# Side-chain substitutions in a minibinder against a Prevotella protein

The target is a conserved domain protein from Prevotella.

Target sequence: METKHQKIPADWAFCFLDGCRRKKECIRYQLGCNLPDDMEICKTVAPPVLGKPSCPRFLKAETVQVAYGFSHIFYDVKSRHSAGMRSAIRTYLGGKGTYYRYLHGEQPLMPEQQQWIRQLFAGYGYSGNVEFDRYADLPRLYAADS

Starting binder sequence: QSLAEKEANLSPEQKRTMRRWARKLGPKMSMRNHRRLARLFPGHSSSEVAGLYFRFLPQIEAEEQ

Here is the predicted structure of the unmutated complex.
């Protein structure tokens, strides 16, 4: 399932709890109000959260700029740095398989991932633009990494 | 504030920590290890810690030539 250039994660929990005081600010509730017509089964936030002082599953509805692909970022990188920097990105992104998906734009890079890559380049002394292949504005579906 | 300025403002202990981690892990800084390192630098954002780490790493590599 996708929402305008983004797939909803397979483990995503929607929310249908009309009793929640923050439902209008929560992306889980907003997406729950607009389920795809072909969805028959989905994971959902359980009602007992309404008894808590604050919902542990709350996720603020916000739009973030994601990036797709980084096929050109090494163009001006010195050869002695390239292997190490590519290895660093591969390790950061969780290994060879997931690296391929990010590199070819099959999986979006969240803002924090983009910034980490920019910091990698800046650390090596490359202060120029790190330009990813494409950008899109998508709803944030994961909490920012702490 | 630039990464160079942030590096200059690190304490000697903080610099020693960054260099120790850079020697041990090199370019293969996993997300888990990145988070662990970031916890040792609570006055810096997670992304700043990455930038500082990768500023020390090539210095270490140059020193060992």
């Amino acid at each position: 399932m996708e929402t305008k250039h983004q797939k909803i994660p397979a483990d995503w929990a929607f929310c249908f709890l009309d009793g929640c005081r923050r439902k209008k600010e929560c992306i889980r509730y907003q997406l729950g109000c607009n389920l795809p017509d072909d969805m028959e089964i989905c994971k959902t936030v359980a009602p007992p959260v309404l008894g808590k002082p604050s919902c542990p599953r709350f996720l603020k509805a916000e739009t973030v700029q994601v990036a797709y692909g980084f096929s050109h970022i090494f163009y001006d990188v010195k050869s002695r740095h390239s292997a190490g920097m590519r290895s660093a990105i591969r390790t950061y992104l969780g290994g060879k398989g997931t690296y391929y998906r990010y590199l070819h734009g099959e999986q979006p890079l969240m803002p924090e991932q983009q910034q980490w890559i920019r910091q990698l380049f800046a650390g090596y002394g490359y202060s120029g633009n790190v330009e990813f292949d494409r950008y899109a504005d998508l709803p944030r579906l994961y909490a920012a990494d702490s | 504030q630039s990464l160079a300025e942030k590096e200059a403002n690190l304490s000697p202990e903080q610099k020693r920590t960054m260099r120790r981690w850079a020697r041990k892990l090199g370019p293969k800084m996993s997300m888990r290890n990145h988070r662990r390192l970031a916890r040792l630098f609570p006055g810096h954002s997670s992304s700043e810690v990455a930038g500082l780490y990768f500023r020390f790493l090539p210095q270490i590599e140059a020193e060992e030539q």

Every structure and every effect on binding described here comes from computation, not from experiment.

## Helix 1, the loops and their neighbours

Is Leu3Tyr in the binder likely to hurt the interaction with the target?

Prediction: Yes, it likely hurts it badly. Leu3, in helix 1, rests against the target's Ala122, and with tyrosine the binder has no reliable placement. The larger ring may not fit where leucine meets that small methyl group.

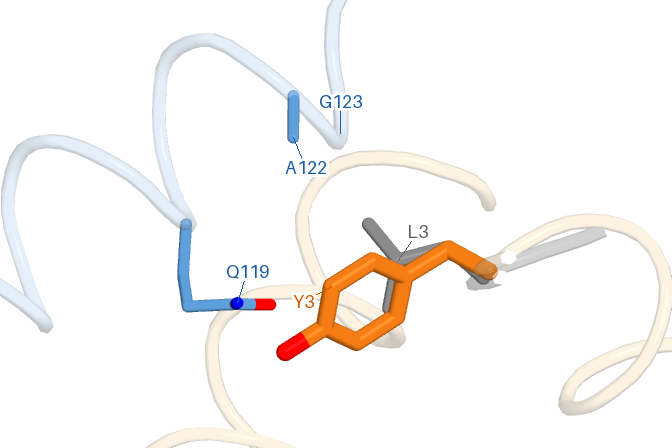
Leu3Tyr overlaid on the parent's pose, with the old side chain gray, the new one orange, and target residues Gln119, Ala122 and Gly123 blue. Each close-up shows one of several predicted models, with close polar atoms joined by dashes; the text goes by what most predictions agree on, which may be fewer bonds.

Consider Ser11Thr/His44Leu/Gly51Ala/Pro58Lys. Does it raise, lower or preserve binding?

Prediction: It lowers it sharply. In the parent sequence, loop residues Ser11 and His44 make no lasting target contact. On helix 4, Gly51 grazes the target's Gln119 and Gly123, and Pro58 lies against its Tyr124. The new design finds no dependable binding position, and the blame cannot be assigned to any one substitution.

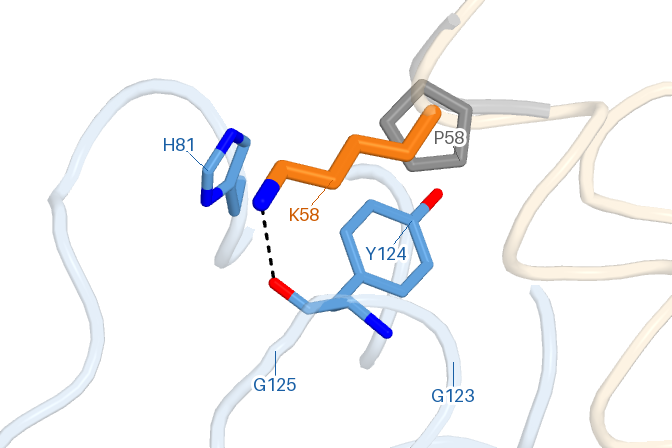
Pro58Lys with target residues His81, Gly123, Tyr124 and Gly125.

Is Lys28Glu a neutral change as far as binding goes?

Prediction: No, it is detrimental. Loop residue Lys28 leans on the target's Thr91. Glutamate keeps that contact and adds a hydrogen bond to target Ser87, while binder Phe54 gains contact with target Gly123. These contacts do not explain the loss, though the reversal of charge may play a part.

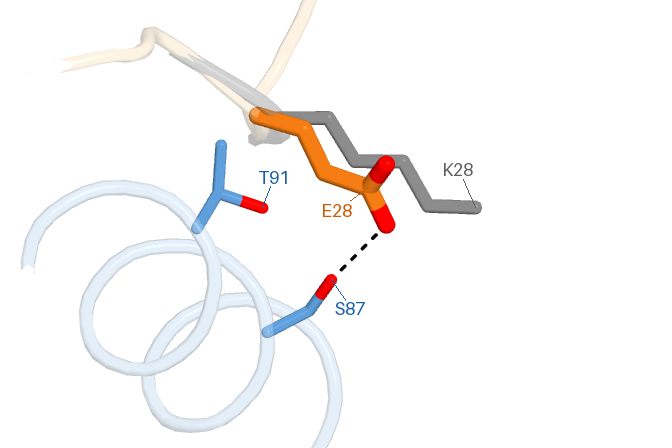
Lys28Glu with target residues Ser87 and Thr91.

What happens to binding if we go with Pro27Asp?

Prediction: It improves. Proline in this loop touches the target's Gly84. Aspartate retains that contact, reaches target Ala88 and hydrogen-bonds to target Ser87, as binder Lys28 now does too. A carboxylate is a good partner for a serine hydroxyl, and removing the rigid proline may help the loop settle against the target helix. This design becomes the parent sequence.

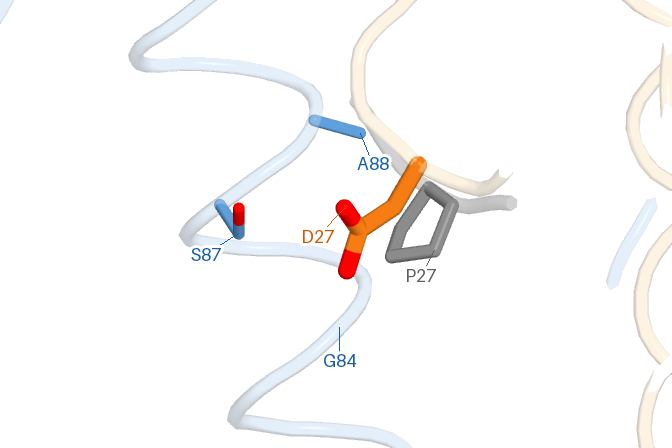
Pro27Asp with target residues Gly84, Ser87 and Ala88.

## Around the target's Trp116 and Tyr92

How does Ser30Thr/Glu48Asn/Ala50Phe/Phe54Gln fare compared with the parent sequence?

Prediction: It fares far worse. In the parent, loop residue Ser30 skims the target's Thr91 and Tyr92. On helix 4, Glu48 brushes target Gln119, Ala50 meets target Trp116, and Phe54 nestles among target Ala88, Trp116, Leu120 and Tyr124. The design cannot be placed with confidence. Putting polar glutamine into that hydrophobic patch is a plausible cause, but it is not tested alone.

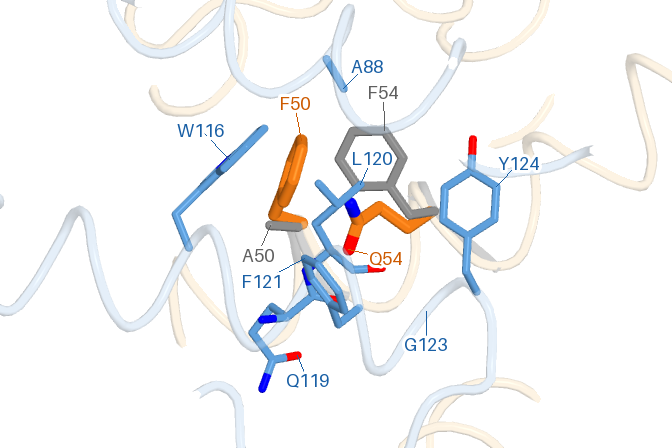
Phe54Gln and Ala50Phe overlaid on the parent's pose, with target residues including Ala88, Trp116, Leu120 and Tyr124.

Is Asp27Ser/Lys28Thr/Met29Gln/Phe54Tyr likely to hurt the interaction?

Prediction: Yes, probably severely. The parent's Asp27 and Lys28 both hydrogen-bond to target Ser87, Met29 lightly contacts target Ala88, Thr91, Tyr92 and Trp116, and Phe54 occupies the hydrophobic patch. No convincing complex emerges after the substitutions. Disturbing the loop's hydrogen bonds or burying tyrosine's hydroxyl could each be costly, and this design cannot separate the two.

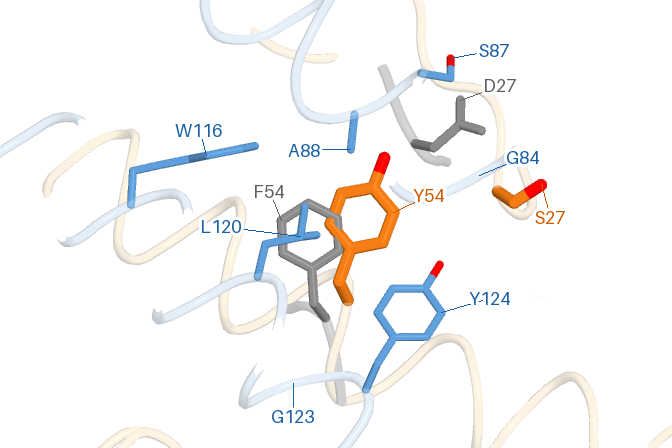
Phe54Tyr and Asp27Ser with target residues including Gly84, Ser87, Trp116 and Tyr124.

Consider Phe54Leu alone. Does it raise, lower or preserve binding?

Prediction: It lowers it greatly. Phenylalanine spans the target's Ala88, Trp116, Leu120 and Tyr124, whereas leucine leaves the binder's position uncertain. Hydrophobicity alone appears insufficient, perhaps because leucine lacks the reach and flat face of the ring.

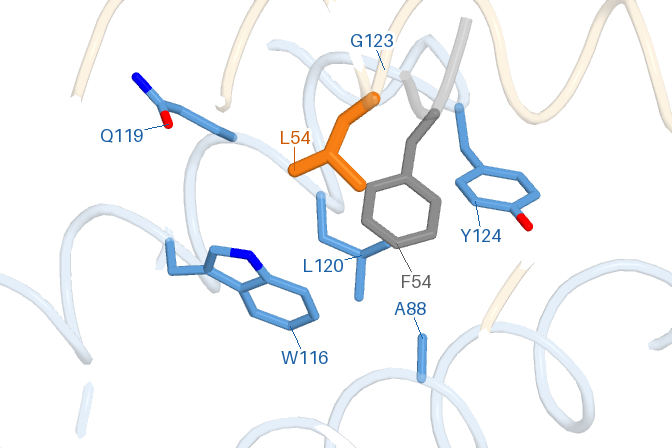
Phe54Leu with target residues including Ala88, Trp116, Leu120 and Tyr124.

Is Phe54Val neutral for binding?

Prediction: No, it is strongly detrimental. With valine replacing the ring in the same patch, the design again lacks a well-defined bound arrangement. Valine is shorter still, and its branching near the backbone suits helices poorly. Both single substitutions suggest that this site needs a large aromatic side chain.

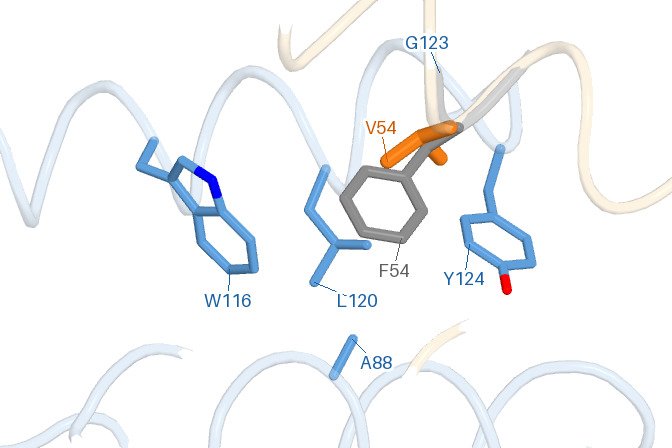
Phe54Val overlaid on the parent's pose, with target residues including Ala88, Trp116, Leu120 and Tyr124.

What happens to binding with Ala50Gln/Gly51Ala/Phe54Leu/Pro58Arg, all in helix 4?

Prediction: It gets much weaker. Gln50 keeps alanine's contact with target Trp116, hydrogen-bonds to that residue's backbone and reaches target Gln119, which Ala51 only grazes. Arg58 hydrogen-bonds to target Tyr124, where proline used to rest. Leu54, however, has no stable hold on the hydrophobic patch.

The binder also shifts. Its Met31 gains a backbone hydrogen bond with target Tyr92 and contact with target Gln113, and its Ser47 hydrogen-bonds to target Gln119. Its Leu3, Asp27 and Arg55 lose the target's Ala122, Gly84 and Gly123, respectively. The new hydrogen bonds apparently cannot make up for the lost packing.

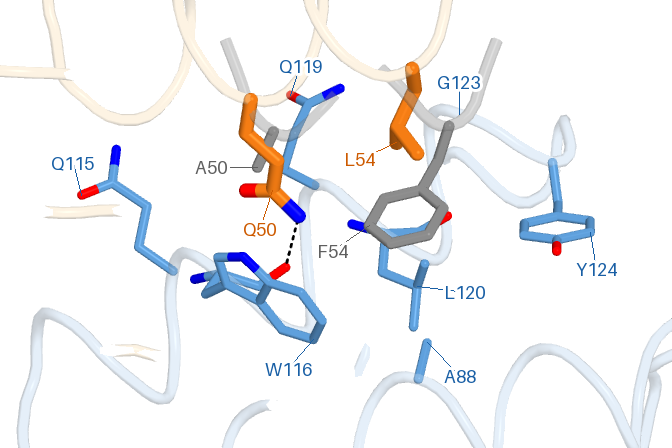
Ala50Gln and Phe54Leu with target residues including Trp116, Gln119, Leu120 and Tyr124.

How does Ala50Gln by itself fare against the parent sequence?

Prediction: It fares much worse. Alanine's methyl group sits against target Trp116, and with glutamine no trustworthy placement is found. Space here is probably tight, which would fit with Gln50 making its contacts in the previous design from a shifted pose.

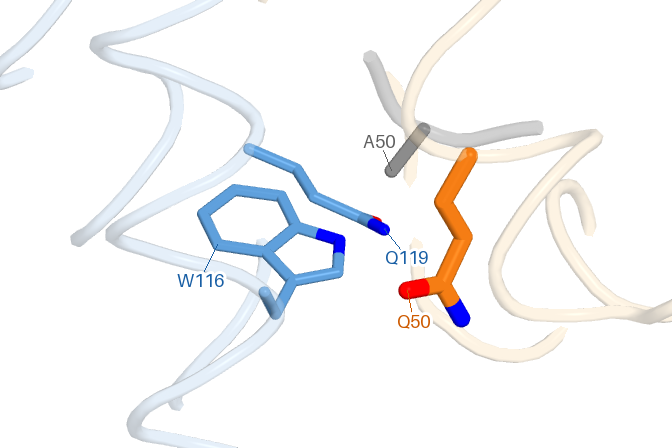
Ala50Gln with target residues Trp116 and Gln119.

Would Met31Trp be likely to hurt the interaction?

Prediction: Yes, very much. Met31, in helix 3, lies against the target's Tyr92, while the tryptophan design has no clear binding position. Flexible methionine can mould itself to an aromatic neighbour in a way that a rigid double ring perhaps cannot.

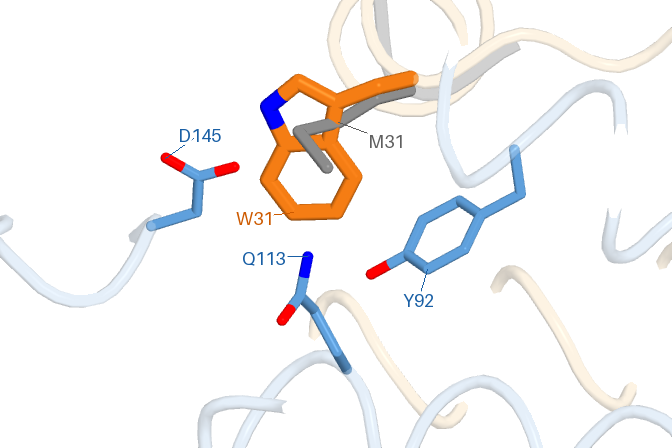
Met31Trp with target residues Tyr92, Gln113 and Asp145.

## Helix 4 opposite the target's Gln119

Consider Gly51Thr. Is binding raised, lowered or preserved?

Prediction: It is lowered by a wide margin. Gly51 makes only faint contact with the target's Gln119 and Gly123, yet threonine leaves the complex poorly defined. Having no side chain may let glycine bring the helices close together, where a branched residue would hold them apart.

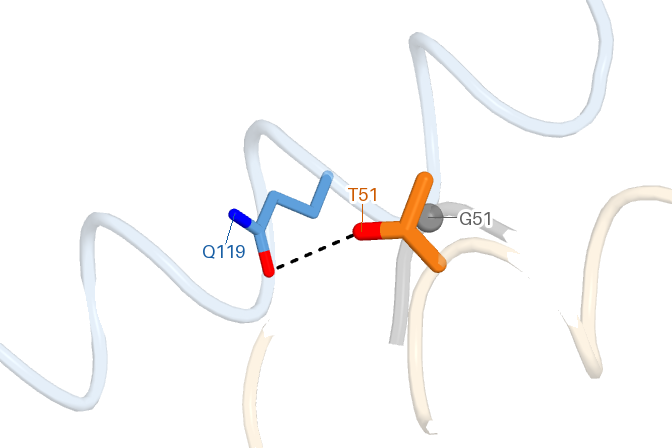
Gly51Thr with target residue Gln119.

Is Ser47Asp a neutral change?

Prediction: No, it is detrimental. Serine contacts the target's Gln115, and aspartate contacts both that residue and target Gln119, so the contacts do not account for the decline. One possibility is that the charged group loses water without gaining a hydrogen bond in return.

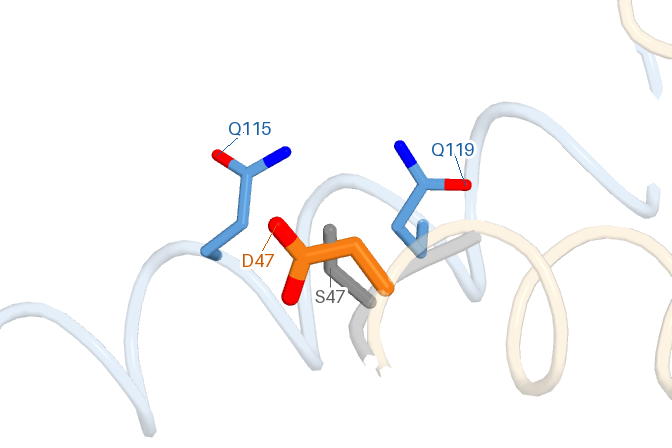
Ser47Asp with target residues Gln115 and Gln119.

What happens to binding if we make Glu48Asp?

Prediction: It improves. Glutamate only brushes the target's Gln119, whereas aspartate hydrogen-bonds to it. The charge is unchanged, so the gain likely comes from geometry, with the shorter side chain presenting its carboxylate better to the amide. Asp48 joins Asp27 in the parent sequence.

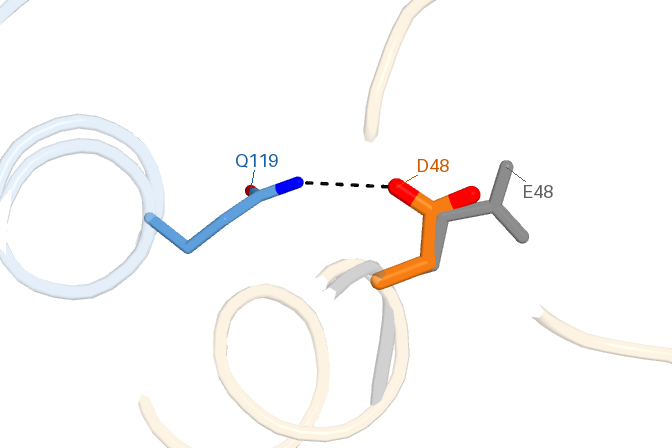
Glu48Asp with target residue Gln119.

## Around the target's Tyr124 and Tyr92

How does Asp27His/Lys28Arg/His44Leu/Pro58Ala fare compared with the parent sequence?

Prediction: It fares better. In this parent, Asp27 rests only on target Gly84. His27 touches target Gly84 and Ala88 and hydrogen-bonds to target Tyr124. Arg28 gives up lysine's hydrogen bond to target Ser87 and merely skims target Thr91. Position 44 still makes no lasting contact, and Ala58 preserves proline's contact with target Tyr124.

Elsewhere, binder His34 gains contact with target Tyr92, and binder Glu61 now lies against target Tyr124 and hydrogen-bonds to it. Fuller engagement of that tyrosine may explain the gain, and alanine generally suits a helix better than proline, but no substitution can be credited separately. All four pass into the parent sequence.

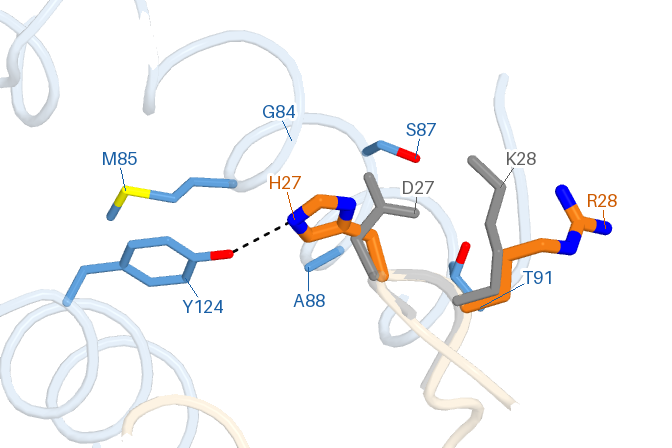
Asp27His and Lys28Arg with target residues including Gly84, Ser87, Ala88, Thr91 and Tyr124.

Is Met31Tyr likely to hurt the interaction?

Prediction: No, it probably stays about the same. Tyrosine keeps methionine's contact with target Tyr92 and also reaches target Asp145, forming a hydrogen bond. A single ring evidently can fit here, but the new bond may only replace ones made with water. The parent sequence keeps Met31.

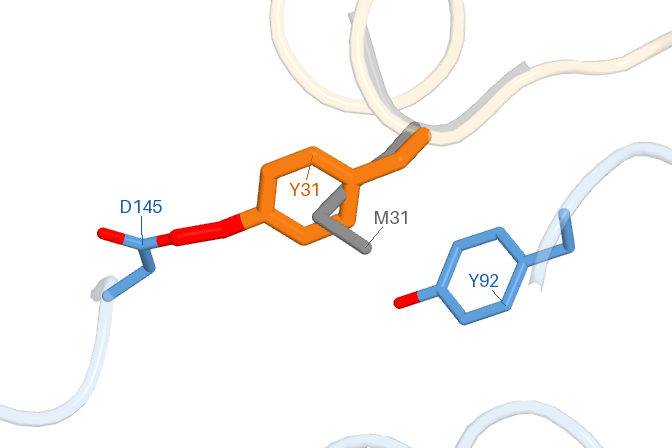
Met31Tyr with target residues Tyr92 and Asp145.

## The interface as a whole

The best design carries Pro27His/Lys28Arg/His44Leu/Glu48Asp/Pro58Ala. It is predicted to bind far better than the starting binder, and its interface is modelled with confidence.

Final binder sequence: QSLAEKEANLSPEQKRTMRRWARKLGHRMSMRNHRRLARLFPGLSSSDVAGLYFRFLAQIEAEEQ

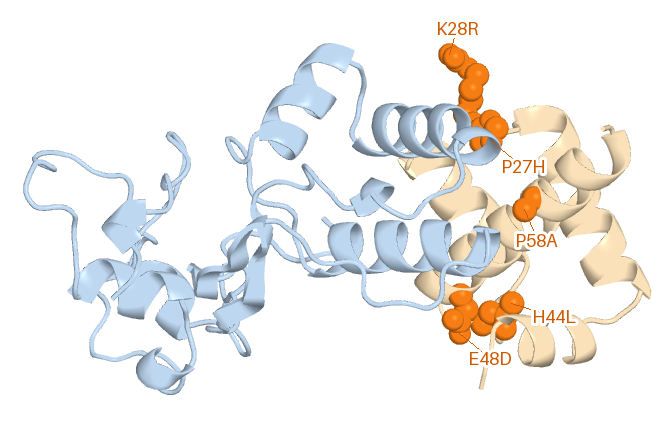
The final complex, with the target pale blue, the binder pale orange and side chains that differ from the start as orange spheres.

The predictions favor a binder anchored by Phe54 in the patch formed by the target's Ala88, Trp116, Leu120 and Tyr124. Small residues flank this anchor on helix 4: Ser47, Ala50, Gly51 and Ala58. Farther out, they favor leucine at binder position 3 against target Ala122, and methionine or tyrosine at position 31 against target Tyr92, with binder His34 bridging target Tyr92 and Trp116.

Around this core, they favor well-placed polar groups. Binder Asp48 pairing with target Gln119 is supported by a single substitution, while the hydrogen bonds from binder His27 and Glu61 to target Tyr124 arise in a combined change.

They disfavor smaller aliphatic residues at binder position 54, larger residues such as glutamine at 50 or threonine at 51, tyrosine at 3, tryptophan at 31, glutamate at 28 and aspartate at 47. An extra hydrogen bond does not by itself promise better predicted binding, especially when the central packing is lost.